# Substitutions in a minibinder against a bacterial nucleoside 2-deoxyribosyltransferase

The binder covers a largely helical surface of a bacterial nucleoside 2-deoxyribosyltransferase, where aliphatic and aromatic side chains lie among a few polar ones. It is a 64-residue minibinder with three helices. All structures and changes in binding described here come from computation rather than measurement.

Target sequence: MNEDKKDCFVIMPIGDCDGYNSGHFTKVYEDIIKPAVFQAEFNPIRGDEVAKTNLIQLDILNKLLETPIAICDLSSRNPNVLFELGIRQAFDMPVVLIQEKGTPKIFDINPLRYIEYSREMGYRDVIEAQRKITTALKDTFSSKDEVGNVNSIVKLLALNSAASIPIVKGDSATMKANLILSQISDLSSKVDILFTKEKNSNFDCDNLLMLFNKEVHELDEMFTAAQFEHEVQLIGDDDYLLKLSKVRRNMFSLKNKFGITNTEYDNLMGKIRQEMANARNSN

Starting binder: MTEEERRRERRRQYARFYARAKILAERATPEEKERLAIAFAVLFSQLGDPDARPALRALLELMQ

Backbone model:
């Protein structure tokens, strides 16, 4: 039986991704990843090869936590890939990172080690990528128990934090937890900064419509936050209606301030009204 | 697929992440929760999707 090989969990986009031709990542899986994993003497398992029930979410989590080696394609910044990689990295499980040449780094300052492949997937480039990936899989698996091998987002961030390793020496579990909660608070602030960093400094925004649309997008963010909190039951129907009412009032104020409207504004207002109606009719 | 449909699908995807993370948080040690919070904060910031921000905050709060 060919099931004697150890498993390699494959973290990658499964369906089509924005900015890519249909079937692109299927070709990456079939032509680069699977051959390299087989050459490294592992059995490739991708998430869509696990069944489609609610219990399957637990099975996917178990595969992430139990497989001895994984490979992750970061090319598309796919949210499923980033979520699964985060779990894998948090539990110090071995993973080989790959991406297309030219893919932006996860950190500007702290480069993770990546194996790059050509998006065009020329014959020689594919063969070279397979060989590099095969070698990396074998090396990573062989050294999985070595403490000093740094290719983890969590470890790299901890090493570069100004309040990191020397400050935590000798701390109790309670003091260590409090220090890390402070670092999480700092990360939440940095998350807000990171989401605002991609400014187009050459973009000229003198148009009144462009300013109006910017404020509509900000209100859409408020609406989306309220929807998410309600959907995951962080807030109840009464609190949801209060937040939606606030967004609706701000929408009226925005229209009065600018004296215009457009399709994006009208669509957002319609969505807000629908959600308010839905929340009033629940229970 | 329209832009609104894409945004709705992303929100459902993020809600599924929250549900999975809640399962992990219920069985994770404090150290594991801390590592999850760091990993999610760094990785989700790479998305460039404004709709990811509320999901990330919910994930971070879950790991307290």
């Amino acid at each position: 039986m060919n099931e004697d090989k150890k498993d390699c969990f494959v973290i990658m986009p499964i369906g089509d991704c924005d900015g890519y031709n249909s079937g692109h990542f299927t070709k990456v899986y079939e032509d680069i990843i699977k051959p390299a994993v087989f050459q490294a003497e592992f059995n490739p398992i991708r998430g869509d090869e696990v069944a489609k029930t609610n219990l399957i979410q637990l099975d996917i989590l178990n595969k992430l936590l139990e497989t001895p080696i994984a490979i992750c394609d970061l090319s598309s910044r796919n949210p499923n890939v980033l979520f699964e990689l985060g779990i894998r990295q948090a539990f110090d499980m071995p993973v080989v990172l790959i991406q297309e040449k030219g893919t932006p780094k996860i950190f500007d300052i702290n480069p993770l080690r990546y194996i790059e492949y050509s998006r065009e997937m020329g014959y020689r480039d594919v063969i070279e990528a397979q060989r590099k990936i095969t070698t990396a899989l074998k090396d990573t698996f062989s050294s999985k128990d070595e403490v000093g091998n740094v290719n983890s987002i969590v470890k790299l961030l901890a090493l570069n934090s100004a309040a990191s390793i020397p400050i935590v020496k000798g701390d109790s579990a309670t003091m260590k937890a409090n220090l890390i909660l402070s670092q999480i608070s700092d990360l939440s602030s940095k998350v807000d900064i990171l989401f605002t960093k991609e400014k187009n400094s050459n973009f000229d925004c003198d148009n009144l419509l462009m300013l109006f649309n910017k404020e509509v997008h900000e209100l859409d963010e408020m609406f989306t936050a309220a929807q998410f909190e309600h959907e995951v039951q962080l807030i109840g129907d009464d609190d949801y209606l209060l937040k939606l009412s606030k967004v609706r009032r701000n929408m009226f104020s925005l229209k009065n301030k600018f004296g215009i409207t457009n399709t994006e504004y009208d669509n957002l207002m319609g969505k807000i009204r629908q959600e308010m109606a839905n929340a009033r009719n629940s229970n | 697929m329209t832009e609104e449909e894409r945004r709705r699908e992303r929100r459902r995807q993020y809600a599924r992440f929250y549900a999975r993370a809640k399962i992990l948080a219920e069985r994770a040690t404090p150290e594991e929760k801390e590592r999850l919070a760091i990993a999610f904060a760094v990785l989700f910031s790479q998305l460039g999707d404004p709709d990811a921000r509320p999901a990330l905050r919910a994930l971070l709060e879950l790991m307290q």

Each step alters the reference, which is the best design so far, and is compared with it.

## R16S/A37R

Here R16S/A37R is examined. Binding to the target is predicted to be enhanced by it. In binder helix 1, position 16 only grazes target Q57, whether it holds arginine or serine. In helix 2, A37 has no steady partner, whereas the longer R37 reaches target F195.

The binder also settles differently. Its R6 forms a salt bridge with target D18, and its R20 hydrogen-bonds to target Q57 and N80. Meanwhile, binder R7 gives up a salt bridge with target D220 but escapes the like charge of target K271, and binder Q13 stops leaning on target P79. Neither substitution can be credited alone, and both enter the reference.

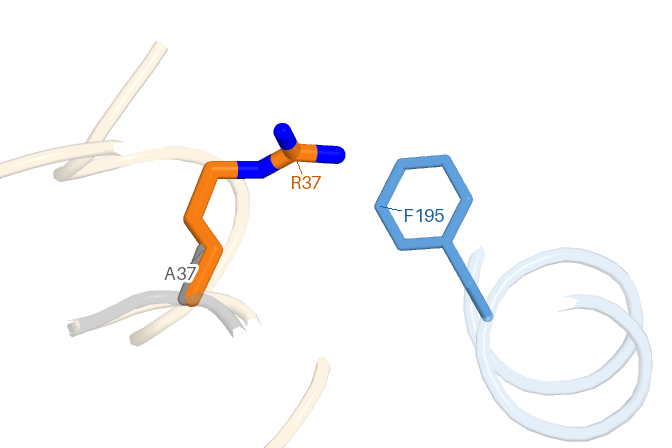
A37R beside target F195, with the earlier binder laid onto the new pose; the old side chain is gray, the new one orange and target residues blue. Here and below, any dashes link polar atoms that lie close in one sampled model; the text counts only contacts that most of the models share.

## E32N

What happens to predicted binding with E32N is that it goes down. Both side chains lie against target F91 from helix 2, but asparagine is shorter and uncharged, and the binder moves. Its A39 gains contact with target A90, while its R35 loses a hydrogen bond to the backbone of that residue. Binder F40 and L47 also part from target I87 and P79, respectively. These losses along the helix and the following loop probably explain the decline. E32 is retained.

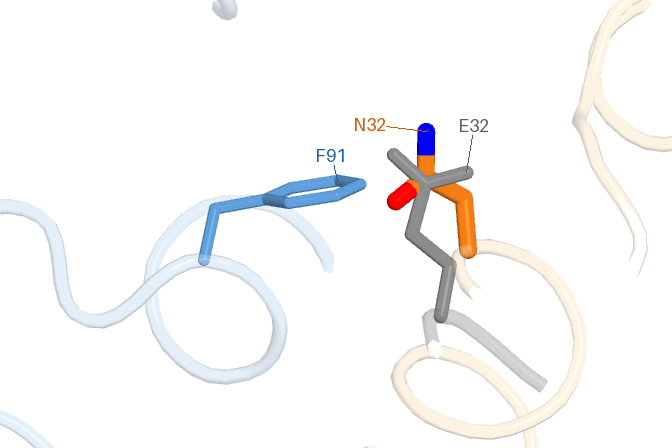
E32N beside target F91.

## R53Q

Once R53Q is introduced, the design is expected to become a weaker binder. R53, in helix 3, only brushes target E198, and glutamine has no steady contact in the altered pose. Removing a positive charge near a glutamate may cost some attraction, although so faint a contact explains little. R53 stays.

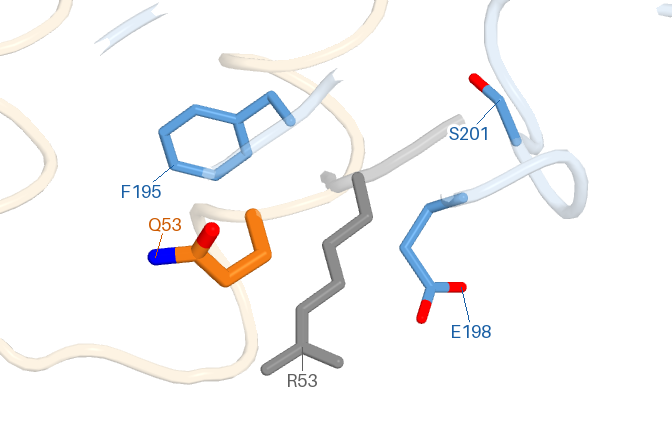
R53Q with target F195, E198 and S201.

## L43A

The binder is changed by L43A. What follows for predicted binding is no net effect. From helix 2, leucine reaches target L82, L85 and I106, while alanine reaches only L82. Binder F40 also loses target I87, and binder F44 loses target F83. The contacts do not explain why so much hydrophobic packing can go without a clear penalty. The reference keeps L43.

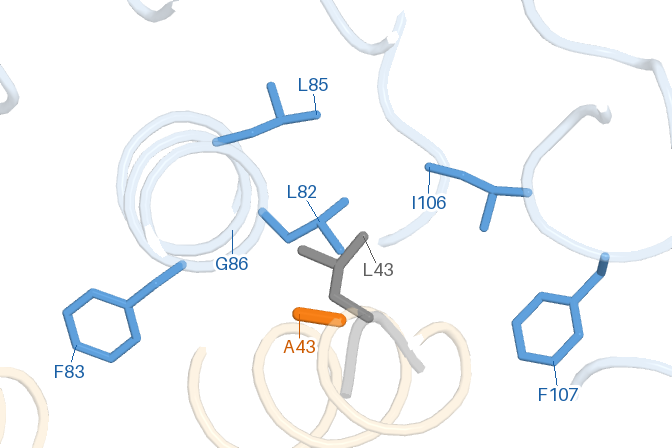
L43A among target L82, F83, L85, G86, I106 and F107.

## A39D

Against the target, the A39D variant is predicted to perform far worse than the reference. A39, in helix 2, rests on target G86, where the absence of a side chain lets the helices approach closely. With aspartate, no reliable bound arrangement emerges, so its contacts cannot be described. The likely difficulty is that a larger, charged group has neither room nor compensation for the water it would shed. A39 is kept.

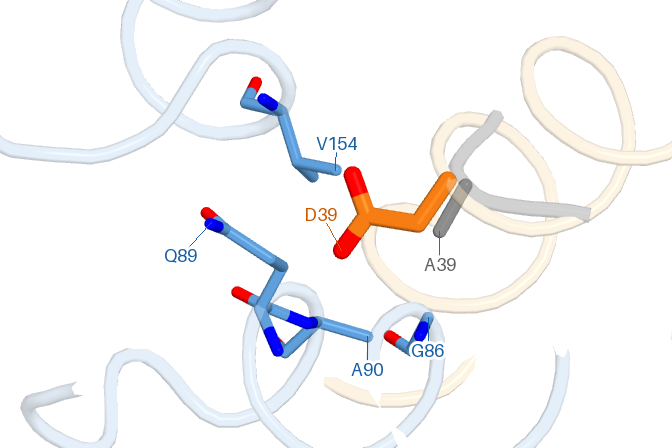
A39D, with the variant laid onto the earlier pose, near target G86, Q89, A90 and V154.

## R20V

Here R20V is examined. Computed binding is enhanced by it. R20, in helix 1, lies against target Q57 and F83, hydrogen-bonds to Q57 and N80, and forms a salt bridge with E84. Valine surrenders those polar bonds, keeps the contacts with Q57 and F83, and adds target L61. As the binder adjusts, its Q13 touches target P79 and hydrogen-bonds to N80, while its I23 leaves target L61.

Polar bonds at an interface must repay the cost of removing water from the groups involved. A compact hydrophobic residue avoids that cost and may better suit this partly nonpolar patch. V20 joins the reference.

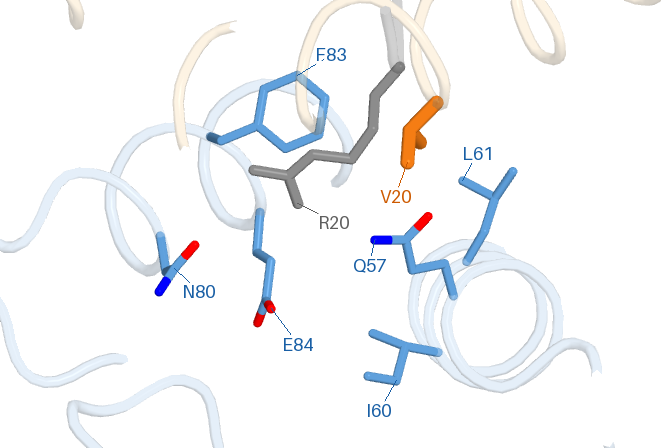
R20V among target Q57, I60, L61, N80, F83 and E84.

## I23M/R37K

What happens to modelled binding with I23M/R37K is that it stays put. In helix 1, I23 skims target L61, and methionine skims L58 instead. In helix 2, R37 no longer has a steady partner in the reference, and lysine just reaches target A177. The binder moves, but these marginal contacts apparently matter little. Neither substitution is adopted.

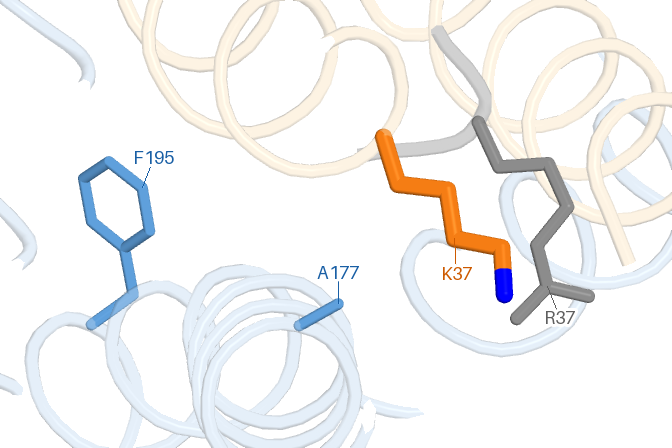
R37K with target A177 and F195.

## L24V

Once L24V is introduced, the design is predicted to be neither a tighter nor a weaker binder. Leucine, in helix 1, meets target L61, I87 and F91, and the shorter valine loses I87. With a change in seating, binder Y18 gains target L234 and binder A21 gains target F83, which may offset that loss. L24 remains.

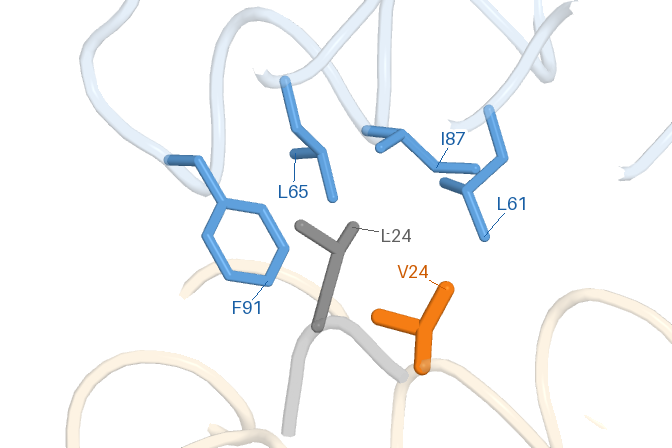
L24V among target L61, L65, I87 and F91.

## V20N/V42Q

The binder is changed by V20N/V42Q. What follows for binding is a predicted impairment. N20 keeps target Q57 and F83 but loses L61. In helix 2, Q42 retains valine's contact with target F107 and adds L157. Elsewhere, binder L24 loses target F91, while binder E4, Y18 and I23 gain a salt bridge with target K271 and contacts with L234 and L61, respectively.

Both substitutions place a polar amide against nonpolar surface, a plausible cost despite the added contacts. Their effects cannot be separated, and both valines stay.

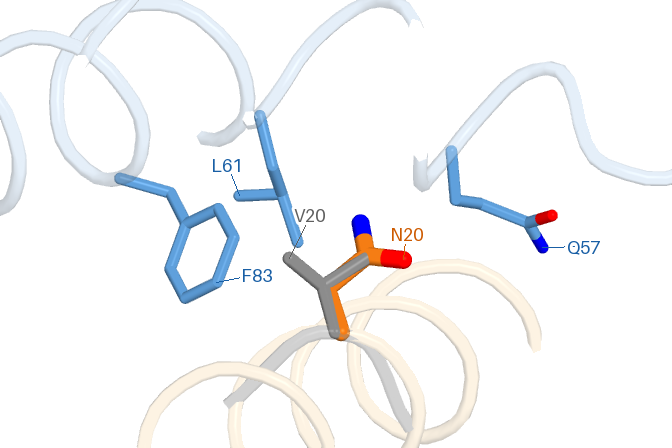
V20N with target Q57, L61 and F83, the earlier binder laid onto the new pose.

## E9R

Against the target, the E9R variant is expected to perform on par with the reference. Neither residue makes a steady contact from this site in helix 1, which probably explains why reversing the charge matters so little. The binder repositions and its L43 picks up target I153, but E9 is retained.

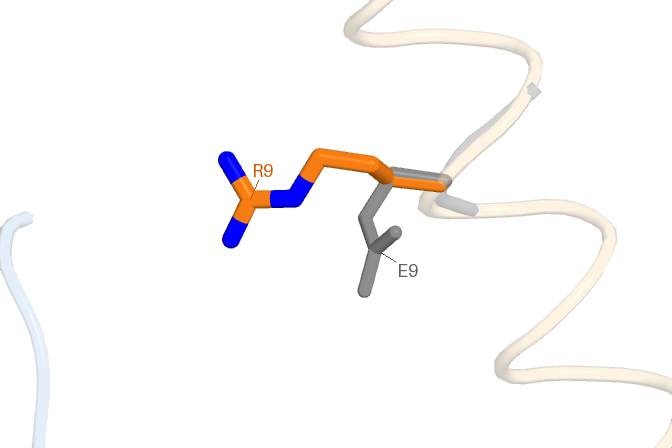
E9R, with the earlier binder laid onto the new pose and no target residue close enough to be drawn.

## Q13M

Here Q13M is examined. Predicted binding is essentially unaffected by it. Glutamine, in helix 1, rests against target P79 and hydrogen-bonds to N80. Methionine touches both without that bond, and binder Y18 gains target L234. Nonpolar contact may compensate, or the bond may be worth little. The reference keeps Q13.

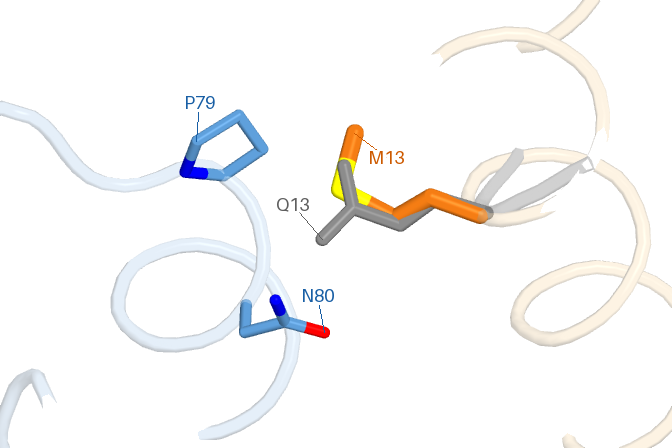
Q13M beside target P79 and N80, the earlier binder laid onto the new pose.

## E4D

What happens to computed binding with E4D is that it holds level. E4, near the start of helix 1, has no steady partner in the reference, whereas aspartate forms a salt bridge with target K271. Binder E34 and S45 also meet target A173 and I184, respectively, and binder R53 hydrogen-bonds to target S188. Such peripheral interactions may add little because water competes for the polar groups. E4D is not carried forward.

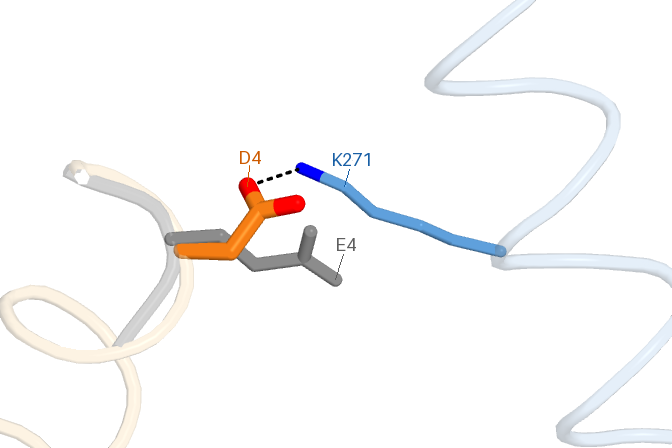
D4 of the E4D variant beside target K271, the earlier binder laid onto the new pose.

## Q13S

Once Q13S is introduced, the design binds neither more tightly nor more weakly in the prediction. Serine loses the contact with target P79 and the hydrogen bond to N80, which it now only grazes. Since both methionine and serine are tolerated, the glutamine's interactions appear dispensable. Q13 nevertheless stays.

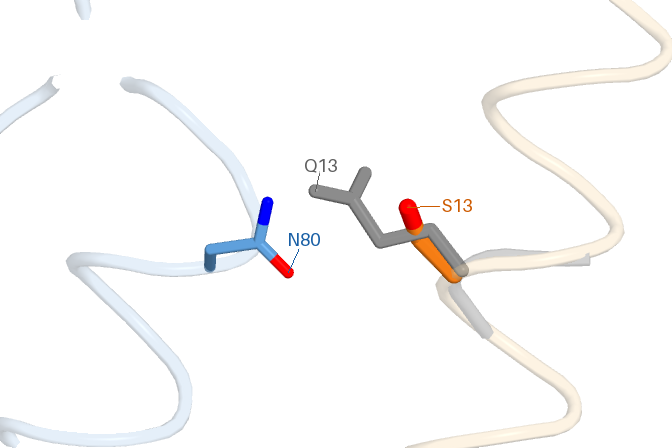
Q13S beside target N80, the earlier binder laid onto the new pose.

## F17I

The binder is changed by F17I. What follows for predicted binding is enhancement. Both residues contact target P79, N80 and F83 from helix 1, but the binder sits differently with isoleucine. Its R10 now meets target P79, its A21 meets F83 and its F44 meets L82, while its Q13 loses the hydrogen bond to N80. The smaller, branched side chain may let neighboring residues approach the target more closely. I17 enters the reference.

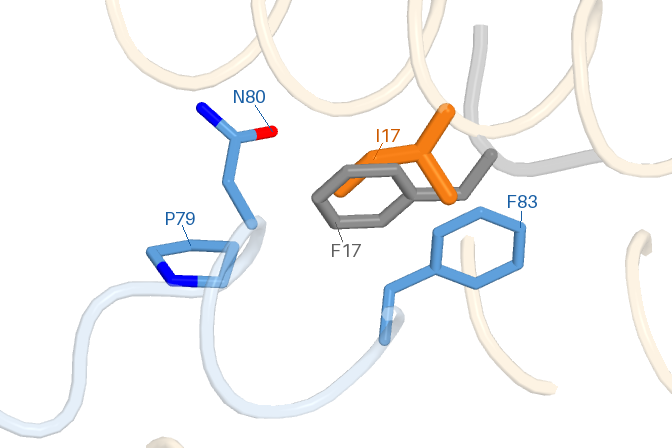
F17I among target P79, N80 and F83.

## The resulting design

The best design overall carries R16S/F17I/R20V/A37R. It is predicted to bind far better than the starting binder, and its interface is modelled with confidence.

Final binder: MTEEERRRERRRQYASIYAVAKILAERATPEEKERLRIAFAVLFSQLGDPDARPALRALLELMQ

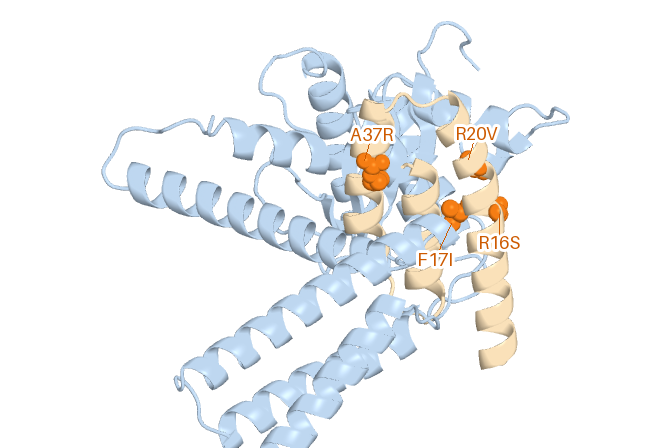
The whole final complex, with the target pale blue, the binder pale orange and side chains that differ from the start as orange spheres.

## What this target wants from a binder

The predictions favor a hydrophobic face fitted closely to the target stretch from P79 to F91. In binder helix 1, they favor compact aliphatic residues, with I17 and V20 against target F83, and leucine or valine at position 24 against target L61 and F91. In helix 2, binder L36, F40 and F44 cover the same stretch, while V42 and L43 extend toward target F107 and I106, although position 43 tolerates alanine. Binder A39, opposite target G86, appears to need a small, uncharged side chain.

Among polar binder residues, the predictions favor keeping E32 and R53. R35 hydrogen-bonds to the backbone of target A90, though it is never varied. Binder positions 4, 9 and 13 accept the substitutions tried, and extra polar bonds do not reliably help. The changes to avoid are aspartate at position 39 above all, followed by E32N, R53Q and the paired amides at positions 20 and 42.